# Dressing a Three-Helix Minibinder for a Helix-Turn-Helix Protein

## The surface being covered

The binder lies across a mostly greasy face of its target, a helix-turn-helix domain-containing protein from Bacteroidota. Leucines, isoleucines and a phenylalanine from several target helices form the middle of this face, while polar and charged residues, tyrosines and a flexible loop surround it. The binder is a 64-residue minibinder with three helices. Every structure and every verdict on binding here comes from computation; nothing has been measured in an assay.

Target sequence: MLKLQATTLDITLIKKLLKINPGRGINRSDNPEVYEKEIYYKEYRELNQKLSNAEQMENQGILLILISRFLENLKYRSKESQEISSMVLKVINHIQLNLKQKLTIQDLANLVNFSPDYFSRQFLKHTGQRPLAYIHQKRIEHSQYLIITTNKTLLDIALETGFNNLPHFSKIFKKHVQITPGAYRKQNLQIT

Starting binder sequence: DLNLSKDEQRTLAGLFADRVRVEVEKHPELRYELKQAVRSIFQVFGIDGLEEAFKEFGLPDDDD

Predicted starting complex, target first:
């Protein structure tokens, strides 16, 4: 199999990215405070904000062109991976449309004609999350919306977002949001 | 070919990893393929630092 090589266009686009973004190689190995995930991401976001709107758009366009070209090459090399990604998308859409309902790994695997174990491995490989963790994340995101926009009780919100009881909802919410649902509501209602 | 400095390589690693993070939010099912596409770019250009940038932007390899 022949190895990929850069085209003249690819080289030109890489050079343009570097011209737009001089001096963004932040030293991360020698400074523990820079390597904290939130500090590093915030610093990168601040550097992006120094670019003009046109430069930000150009960066995004160049990055997408390069990623698209190499993503298309992967399609020629791995039809199986593309088919599995399509099946995973089908399950993602089903989860998002049915968050309130009972969702079992067996039912999701059956939707795409996989065994439960194979389904779980492929879902993790292609999304970076296990299926149950993905379901919980989406339910918690919806519950955050309901906490902010309604006066419903936390129990009602737990049931409307597909949890069986308030203790389980609270545990999963805290795991994802880092504070309890009650603290989250109080935090978003405070006025100074 | 390009003989990129370490600063330039880190710049590119951050830009591509951040772009993958954004695209994965829109298309969670493409996370593996998007990461592989960028890995191929970095292989073609001989650029280091991508895997560290992936971790920094919340895109590690599969968790156990």
């Amino acid at each position: 199999m022949l190895k990929l090589q850069a085209t003249t266009l690819d080289i030109t686009l890489i050079k343009k990215l570097l011209k737009i973004n001089p001096g963004r190689g932040i030293n991360r190995s020698d400074n523990p405070e820079v390597y904290e995930k939130e500090i590093y991401y915030k610093e990168y976001r601040e550097l992006n904000q120094k670019l003009s709107n046109a430069e930000q758009m150009e960066n995004q366009g160049i990055l997408l062109i390069l990623i698209s070209r190499f993503l298309e090459n992967l399609k020629y090399r791995s039809k199986e991976s593309q088919e599995i990604s399509s099946m995973v998308l089908k399950v993602i859409n089903h989860i998002q449309l049915n968050l309130k309902q009972k969702l079992t790994i067996q039912d999701l695997a059956n939707l795409v004609n996989f065994s439960p174990d194979y389904f779980s491995r492929q879902f993790l490989k292609h999304t970076g999350q296990r299926p149950l963790a993905y379901i919980h994340q989406k339910r918690i995101e919806h519950s955050q919306y309901l906490i902010i926009t309604t006066n419903k009780t936390l129990l009602d919100i737990a049931l409307e977002t597909g949890f069986n009881n308030l203790p389980h909802f609270s545990k999963i919410f805290k795991k994802h949001v880092q504070i309890t649902p009650g603290a989250y509501r109080k935090q978003n209602l405070q006025i100074t | 070919d390009l003989n990129l400095s370490k600063d330039e390589q880190r710049t590119l690693a951050g830009l591509f990893a951040d772009r993958v993070r954004v695209e994965v939010e829109k298309h969670p099912e493409l996370r593996y393929e998007l990461k592989q596409a960028v890995r191929s770019i970095f292989q073609v250009f001989g650029i280091d630092g991508l895997e560290e940038a992936f971790k920094e932007f919340g895109l590690p390899d599969d968790d156990d």

In the starting model, helices 1 and 2 of the binder cover the target's Ile14, Leu17, Leu63, Leu66, Ile67 and Phe70. Helix 1 also reaches the target loop around Arg24 and Gly25, helix 2 runs towards Ser85 and His126, and helix 3 meets Tyr40, Tyr41 and Tyr44. Each round below is compared with the baseline, the best design up to that point.

## The two long helices against the greasy center

Problem: The binder's Leu12, on helix 1, packs against the target's Ile14, Leu17 and Leu18. Gln36, on helix 2, rests on Leu74. Which direction does the predicted affinity for the target move with Leu12Ser/Gln36Asn?

Solution: Nowhere, according to the model; it stays about level, and the baseline is kept. Ser12 only grazes Leu18 and Asn36 only grazes Leu74. Elsewhere the binder's Leu4 now reaches Leu18 and its Leu15 reaches Leu17, which may make up for the smaller side chains.

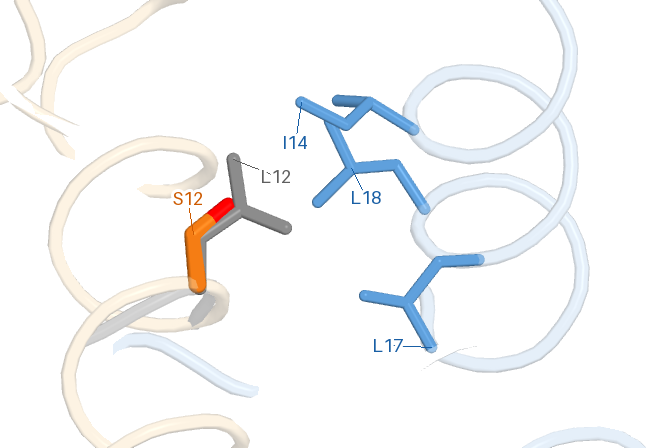
Leu12Ser beside the target's Ile14, Leu17 and Leu18, with the old side chain in gray, the new one in orange and the target residues in blue. Here and below, any dashes link polar atoms that lie close in one sampled model; a bond that most other predictions lack is treated as absent in the text.

Problem: On helix 2, Glu29 packs on the target's Val88 and Leu89, and its backbone hydrogen-bonds to Ser85. Further along, Val44 packs on the target's Leu4, Gln5, Ala6 and Phe70. True or false: Glu29His/Val44Gln strengthens predicted binding to the target.

Solution: True, binding is predicted to improve, and both mutations enter the baseline. His29 keeps every contact Glu29 had, while Gln44 holds on to only Ala6 and Phe70. The contacts therefore don't explain the gain, and since the two changes arrive together, neither can claim it alone.

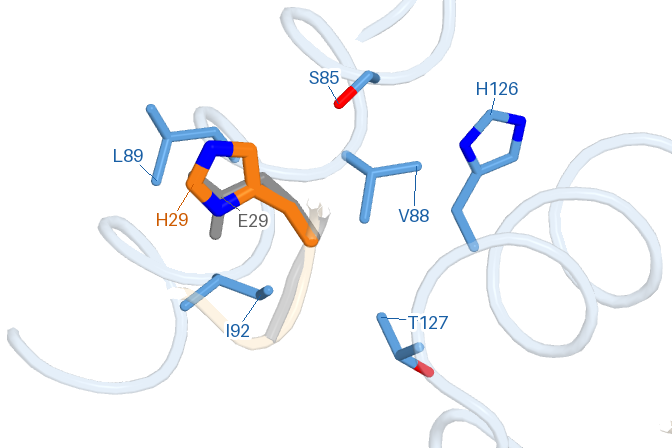
Glu29His near the target's Ser85, Val88, Leu89, Ile92, His126 and Thr127.

Problem: The binder's Leu4, in the loop before helix 1, brushes the target's Leu18. Ile41, on helix 2, packs on Leu66, Ile67 and Phe70. Is Leu4Phe/Ile41Phe predicted to be harmful or helpful?

Solution: Neither, apparently; the prediction is roughly even and the baseline stands. Phe4 packs on Ile14 and Leu18, and Phe41 gains Ile14 but gives up Ile67. Meanwhile the binder's Leu2 loses Ile14 and Lys15, and Phe45 loses Asp10. The larger rings probably gain in one place what their neighbors lose in another.

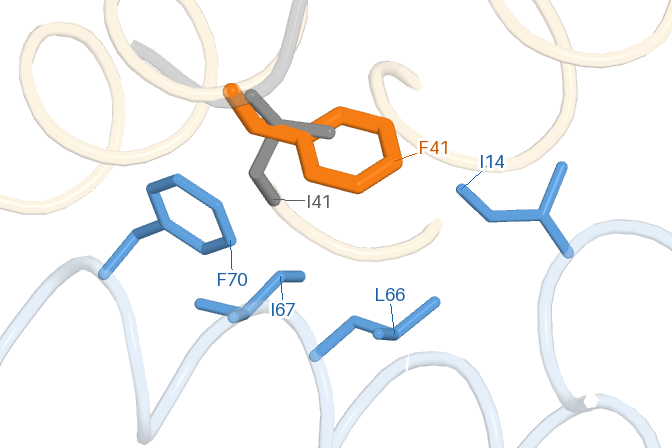
Ile41Phe among the target's Ile14, Leu66, Ile67 and Phe70.

## The C-terminal tail and the length of helix 2

Problem: Asp64 is the binder's last residue, in a loose tail that just reaches the target's Arg130. Should Asp64Ser be considered a gain-of-binding variant by prediction?

Solution: No, predicted binding is neutral, and the baseline is unchanged. Ser64 has a slight touch on Gly128 instead. With so little contact before or after, losing this negative charge probably matters little.

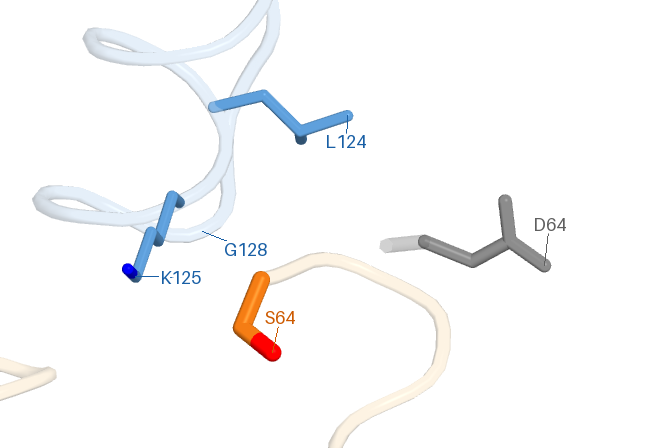
Asp64Ser near the target's Leu124, Lys125 and Gly128, with the old binder laid onto the new pose.

Problem: Leu34, on helix 2, sits lightly against the target's Ile67 and Leu71. It would be good to know whether the Leu34Glu substitution tends to improve or spoil predicted binding to the target.

Solution: It tends to spoil it, the model says, so Leu34 stays. Glu34 retains only a faint touch on Leu71. New hydrogen bonds appear elsewhere, from the binder's Arg19 to Gln60 and from its Arg31 to the backbone of Lys125, yet they don't rescue the design. A likely reason is that a charged side chain is a poor match for greasy surroundings.

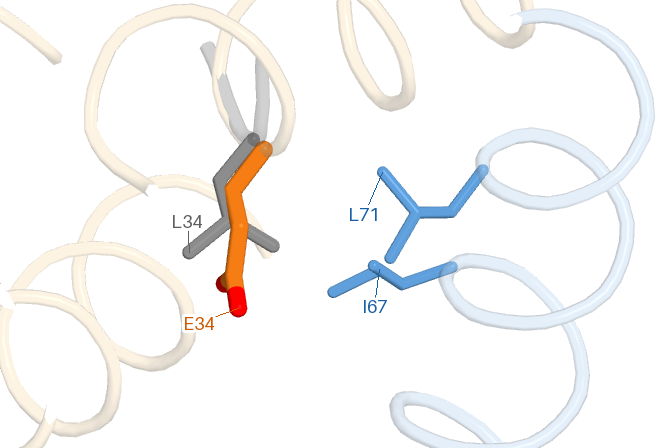
Leu34Glu beside the target's Ile67 and Leu71.

Problem: Pro28, at the start of helix 2, lightly touches the target's Ile92, His126, Thr127 and Tyr134. Gln44, near the other end, packs on Ala6 and Phe70. Should the Pro28Gly/Gln44Pro variant be considered a predicted downgrade from the baseline?

Solution: Yes, a downgrade by prediction, and it is set aside. Gly28 grazes only His126 and Thr127, and Pro44 has no lasting contact with the target. The binder's Phe45 also lets go of Asp10 and Ile11. Lost side-chain contact at both ends of the helix may be the cause, though the pair can't be separated.

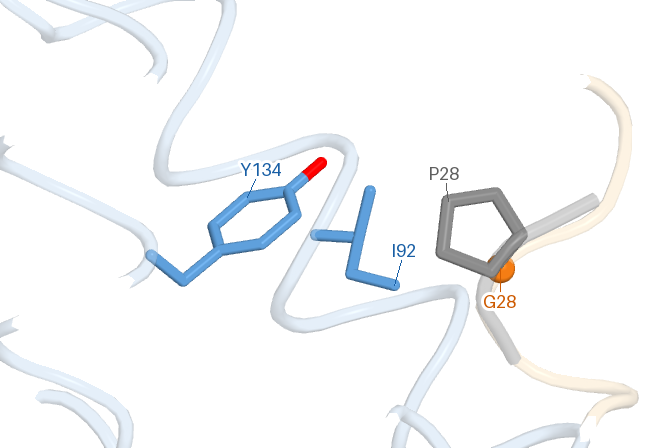
Pro28Gly near the target's Ile92 and Tyr134.

Problem: Val20, on helix 1, lightly touches the target's Ile67. Ala37, on helix 2, packs on Phe70 and Leu71. Which direction does predicted affinity for the target move with Val20Asn/Ala37Asn?

Solution: Downward, in the model, so the baseline holds. Asn20 loses its contact. Asn37 still packs on Phe70 and Leu71, and its side chain hydrogen-bonds to the backbone of Ile67 and Leu71. Elsewhere, the backbone of the binder's Gly14 loses its hydrogen bond to Tyr44, and Phe16 loses Leu17. Polar side chains probably suit this greasy strip poorly, even when one finds hydrogen bonds, but the round doesn't show which asparagine costs more.

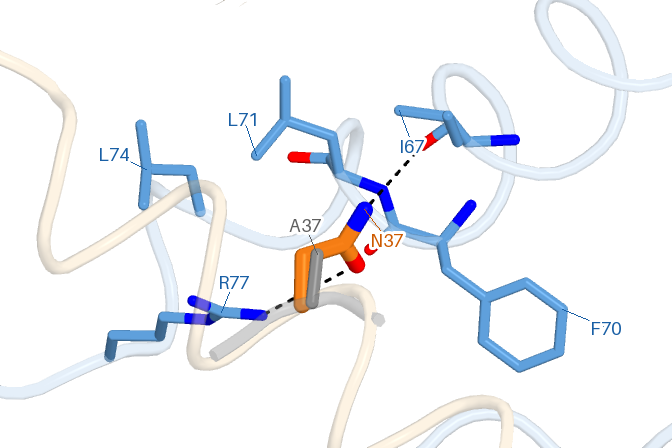
Ala37Asn among the target's Ile67, Phe70, Leu71, Leu74 and Arg77.

Problem: Tyr32, on helix 2, packs against the target's Lys125 and His126. True or false: Tyr32Leu strengthens predicted binding to the target.

Solution: False; binding is predicted to get weaker, and Tyr32 remains. Leu32 packs on the same two residues, so the list of contacts doesn't account for the drop. What has gone is an aromatic ring beside a lysine and a histidine, and that may be what the target misses.

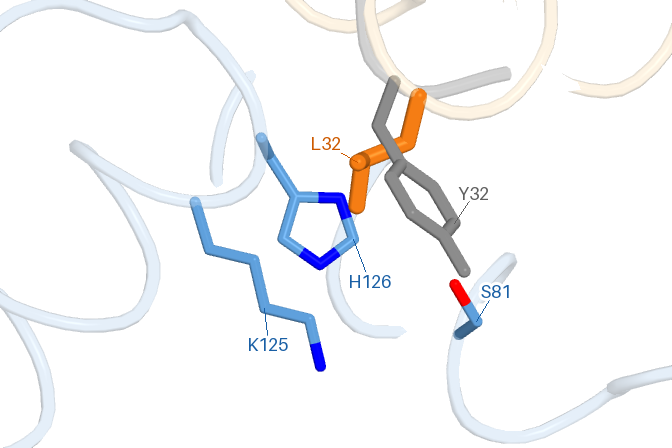
Tyr32Leu against the target's Ser81, Lys125 and His126.

## The polar edge of helix 1 and the serine patch

Problem: On helix 1, Asp18 packs on the target's Tyr44, and Arg19 lies along Gln60, Leu63, Leu64 and Ile67. Is Asp18Glu/Arg19Gln predicted to be harmful or helpful?

Solution: Neither, apparently; the two designs are predicted to be about equal, and the baseline stays. Glu18 keeps both the negative charge and the contact with Tyr44. Gln19 gives up Gln60 but still covers Leu63, Leu64 and Ile67, which probably explains the small effect.

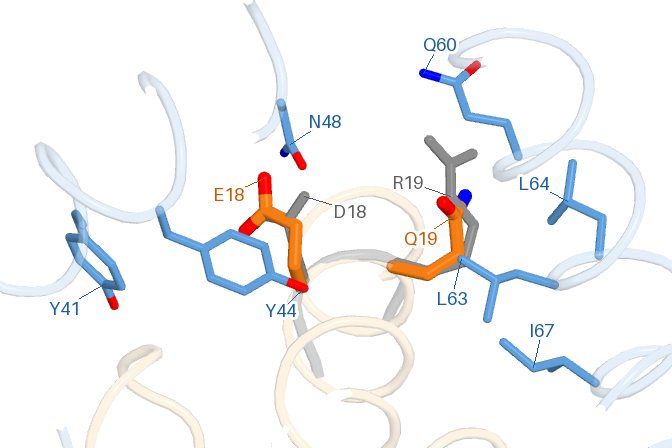
Arg19Gln and Asp18Glu near the target's Tyr41, Tyr44, Asn48, Gln60, Leu63, Leu64 and Ile67.

Problem: Glu33, on helix 2, hovers over the target's Leu71, Leu74, Ser81, Gln82 and Ser85 without settling firmly on any of them. Should Glu33Leu be considered a gain-of-binding variant by prediction?

Solution: Yes, it is predicted to gain binding, and Leu33 joins the baseline. It now packs firmly on Ser81, Gln82 and Ser85, while the binder's Arg10 picks up Asn27 and its Pro28 picks up Tyr134. The likely reason is that an uncharged, greasy side chain can settle on this patch where glutamate doesn't.

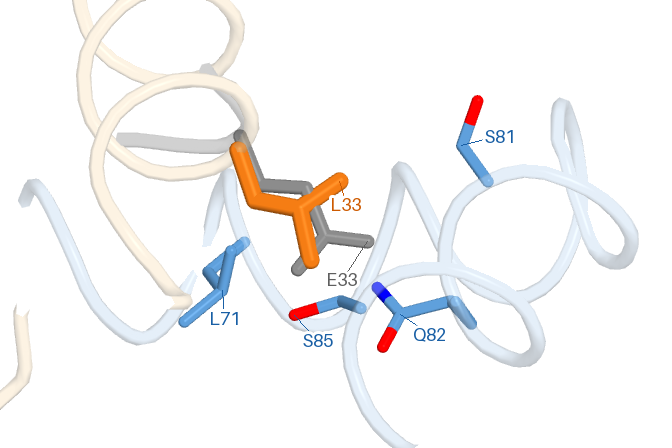
Glu33Leu over the target's Leu71, Ser81, Gln82 and Ser85.

## The N-terminal loop and the far ends of helices 2 and 3

Problem: Leu2, in the loop before helix 1, packs on the target's Ile11 and Lys15. Does the Leu2Asp substitution tend to improve or spoil predicted binding to the target?

Solution: It seems to do neither, as far as the model can tell, and the baseline is kept. Asp2 has no steady contact with the target. The binder's Phe16 gains Ile14 and its Phe45 gains Ala6, while Gln44 loses Phe70. Those shifts may roughly offset the loss.

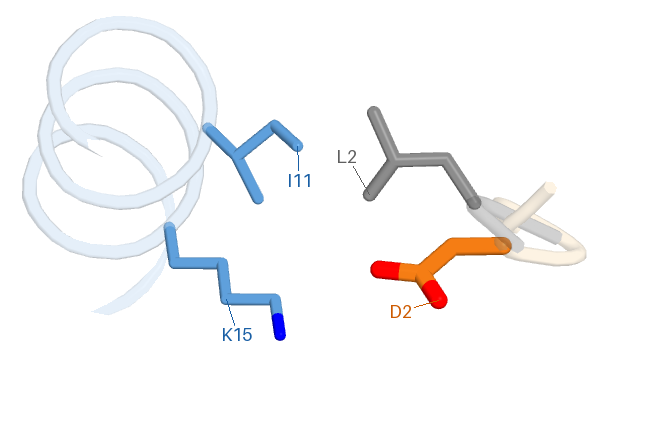
Leu2Asp near the target's Ile11 and Lys15.

Problem: Phe45, towards the end of helix 2, packs on the target's Asp10, Ile11 and Ile14. Should the Phe45His variant be considered a predicted downgrade from the baseline?

Solution: No, essentially a lateral move in the prediction, and the baseline stands. His45 keeps only Ile14. The binder's Arg21 gains a hydrogen bond to Tyr41, but its Glu56 loses both packing and a salt bridge with Arg28. On contacts alone a drop would be expected, so the level result remains unexplained.

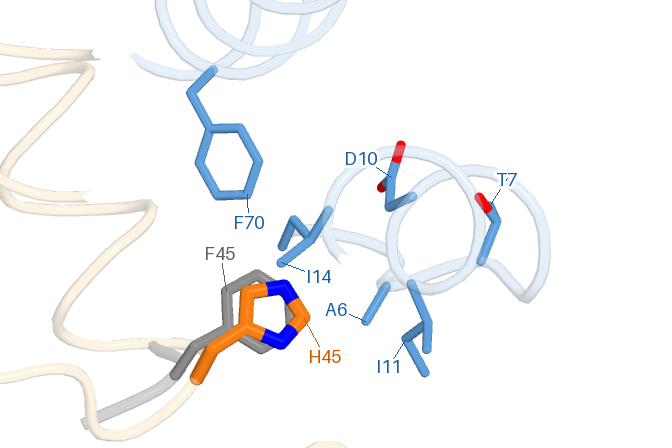
Phe45His near the target's Ala6, Thr7, Asp10, Ile11, Ile14 and Phe70.

Problem: Arg19, on helix 1, still covers Gln60, Leu63, Leu64 and Ile67. Glu56, on helix 3, packs on Tyr40 and Arg28 and forms a salt bridge with Arg28. Which direction does predicted affinity for the target move with Arg19Tyr/Glu56Leu?

Solution: Nowhere much; it is predicted to hold steady, and neither mutation is adopted. Tyr19 keeps all four of Arg19's contacts. Leu56 packs on Pro32 and Tyr40 but can't form the salt bridge. The binder's Glu52 also pairs with Arg28 in the baseline, which may cushion that loss.

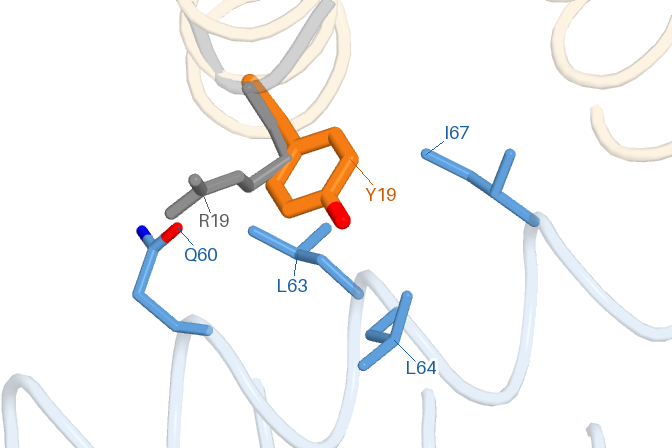
Arg19Tyr along the target's Gln60, Leu63, Leu64 and Ile67.

## The middle of helix 1 and the start of helix 2

Problem: Gly14, on helix 1, lies close to the target's Tyr40 and Tyr44 with only light contact. His29, on helix 2, packs on Val88 and Leu89, with its backbone hydrogen-bonded to Ser85. True or false: Gly14Tyr/His29Thr strengthens predicted binding to the target.

Solution: False; binding is predicted to get much weaker, and the baseline is retained. Tyr14 packs on Ile26 and Tyr44, and Thr29 keeps His29's contacts and adds Ile92. Elsewhere, the binder's Arg10 loses Asn27, and Pro28 loses Ile92 and Tyr134. A bulky side chain in place of glycine is the likelier culprit, but the pair leaves that unproven.

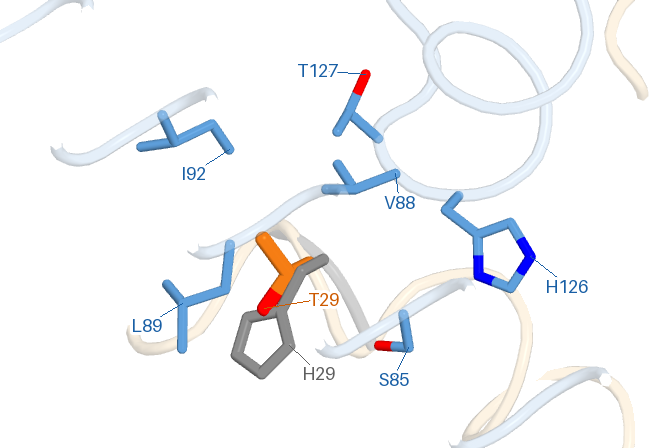
His29Thr near the target's Ser85, Val88, Leu89, Ile92, His126 and Thr127.

Problem: Leu15, on helix 1, packs on the target's Asn21 and Leu63, and Arg19 covers Gln60, Leu63, Leu64 and Ile67. Is Leu15Val/Arg19Glu predicted to be harmful or helpful?

Solution: Neither, apparently; predicted binding is about the same, and the baseline stays. Val15 keeps the old contacts, packs on Tyr44 as well, and hydrogen-bonds to it through its backbone. Glu19 keeps all four neighbors and adds a hydrogen bond to Gln60. Contact is well preserved at both positions, which fits the level result.

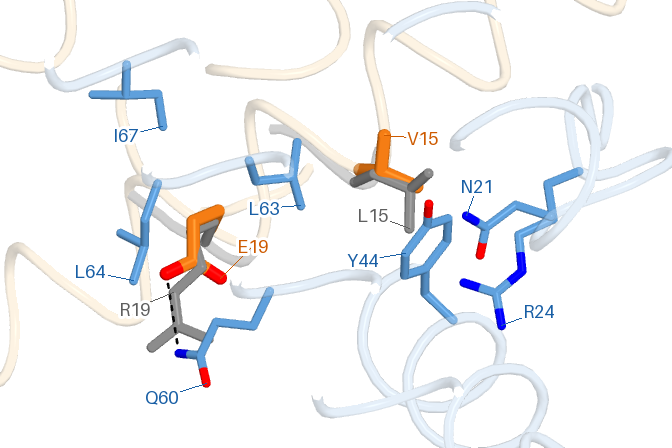
Arg19Glu and Leu15Val near the target's Asn21, Arg24, Tyr44, Gln60, Leu63, Leu64 and Ile67.

## What this target wants from a binder

The overall best design is the starting binder with Glu29His, Val44Gln and Glu33Leu. It is predicted to bind far better than the start, through a confidently modeled interface.

Final binder sequence: DLNLSKDEQRTLAGLFADRVRVEVEKHPHLRYLLKQAVRSIFQQFGIDGLEEAFKEFGLPDDDD

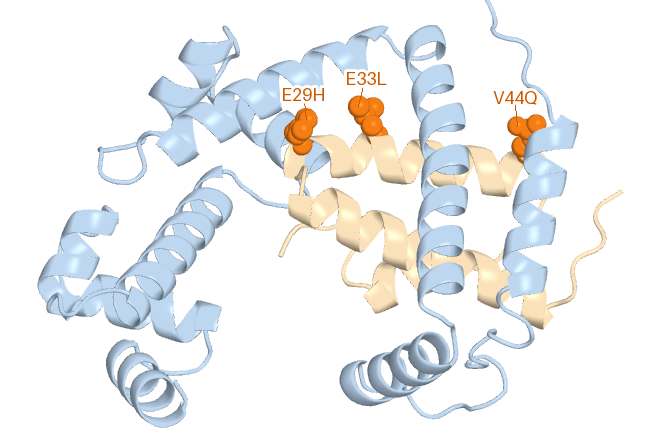
The whole final complex, with the target in pale blue, the binder in pale orange and the side chains that differ from the start as orange spheres.

The predictions favor a helix 2 that is greasy where it crosses the target's center. Leu34 should stay uncharged near Ile67 and Leu71, and small Ala37 looks better than asparagine there, though that mutation was tested only alongside Val20Asn. Position 33 wants leucine over Ser81, Gln82 and Ser85, and position 32 wants tyrosine beside Lys125 and His126. These last two, like Leu34, rest on single mutations.

Histidine at 29 and glutamine at 44 are favored as a pair. Proline at 44 and glycine at 28 are best avoided together, as is tyrosine at 14 with threonine at 29.

Other positions look forgiving. Position 19 accepts arginine, glutamine, tyrosine or glutamate, each tested with a partner mutation, provided the side chain still covers Leu63, Leu64 and Ile67. Positions 2, 45 and 64 each tolerate the one replacement tried. These are places to adjust other properties of the binder, while the greasy center, Tyr32 and Leu33 are the features to protect.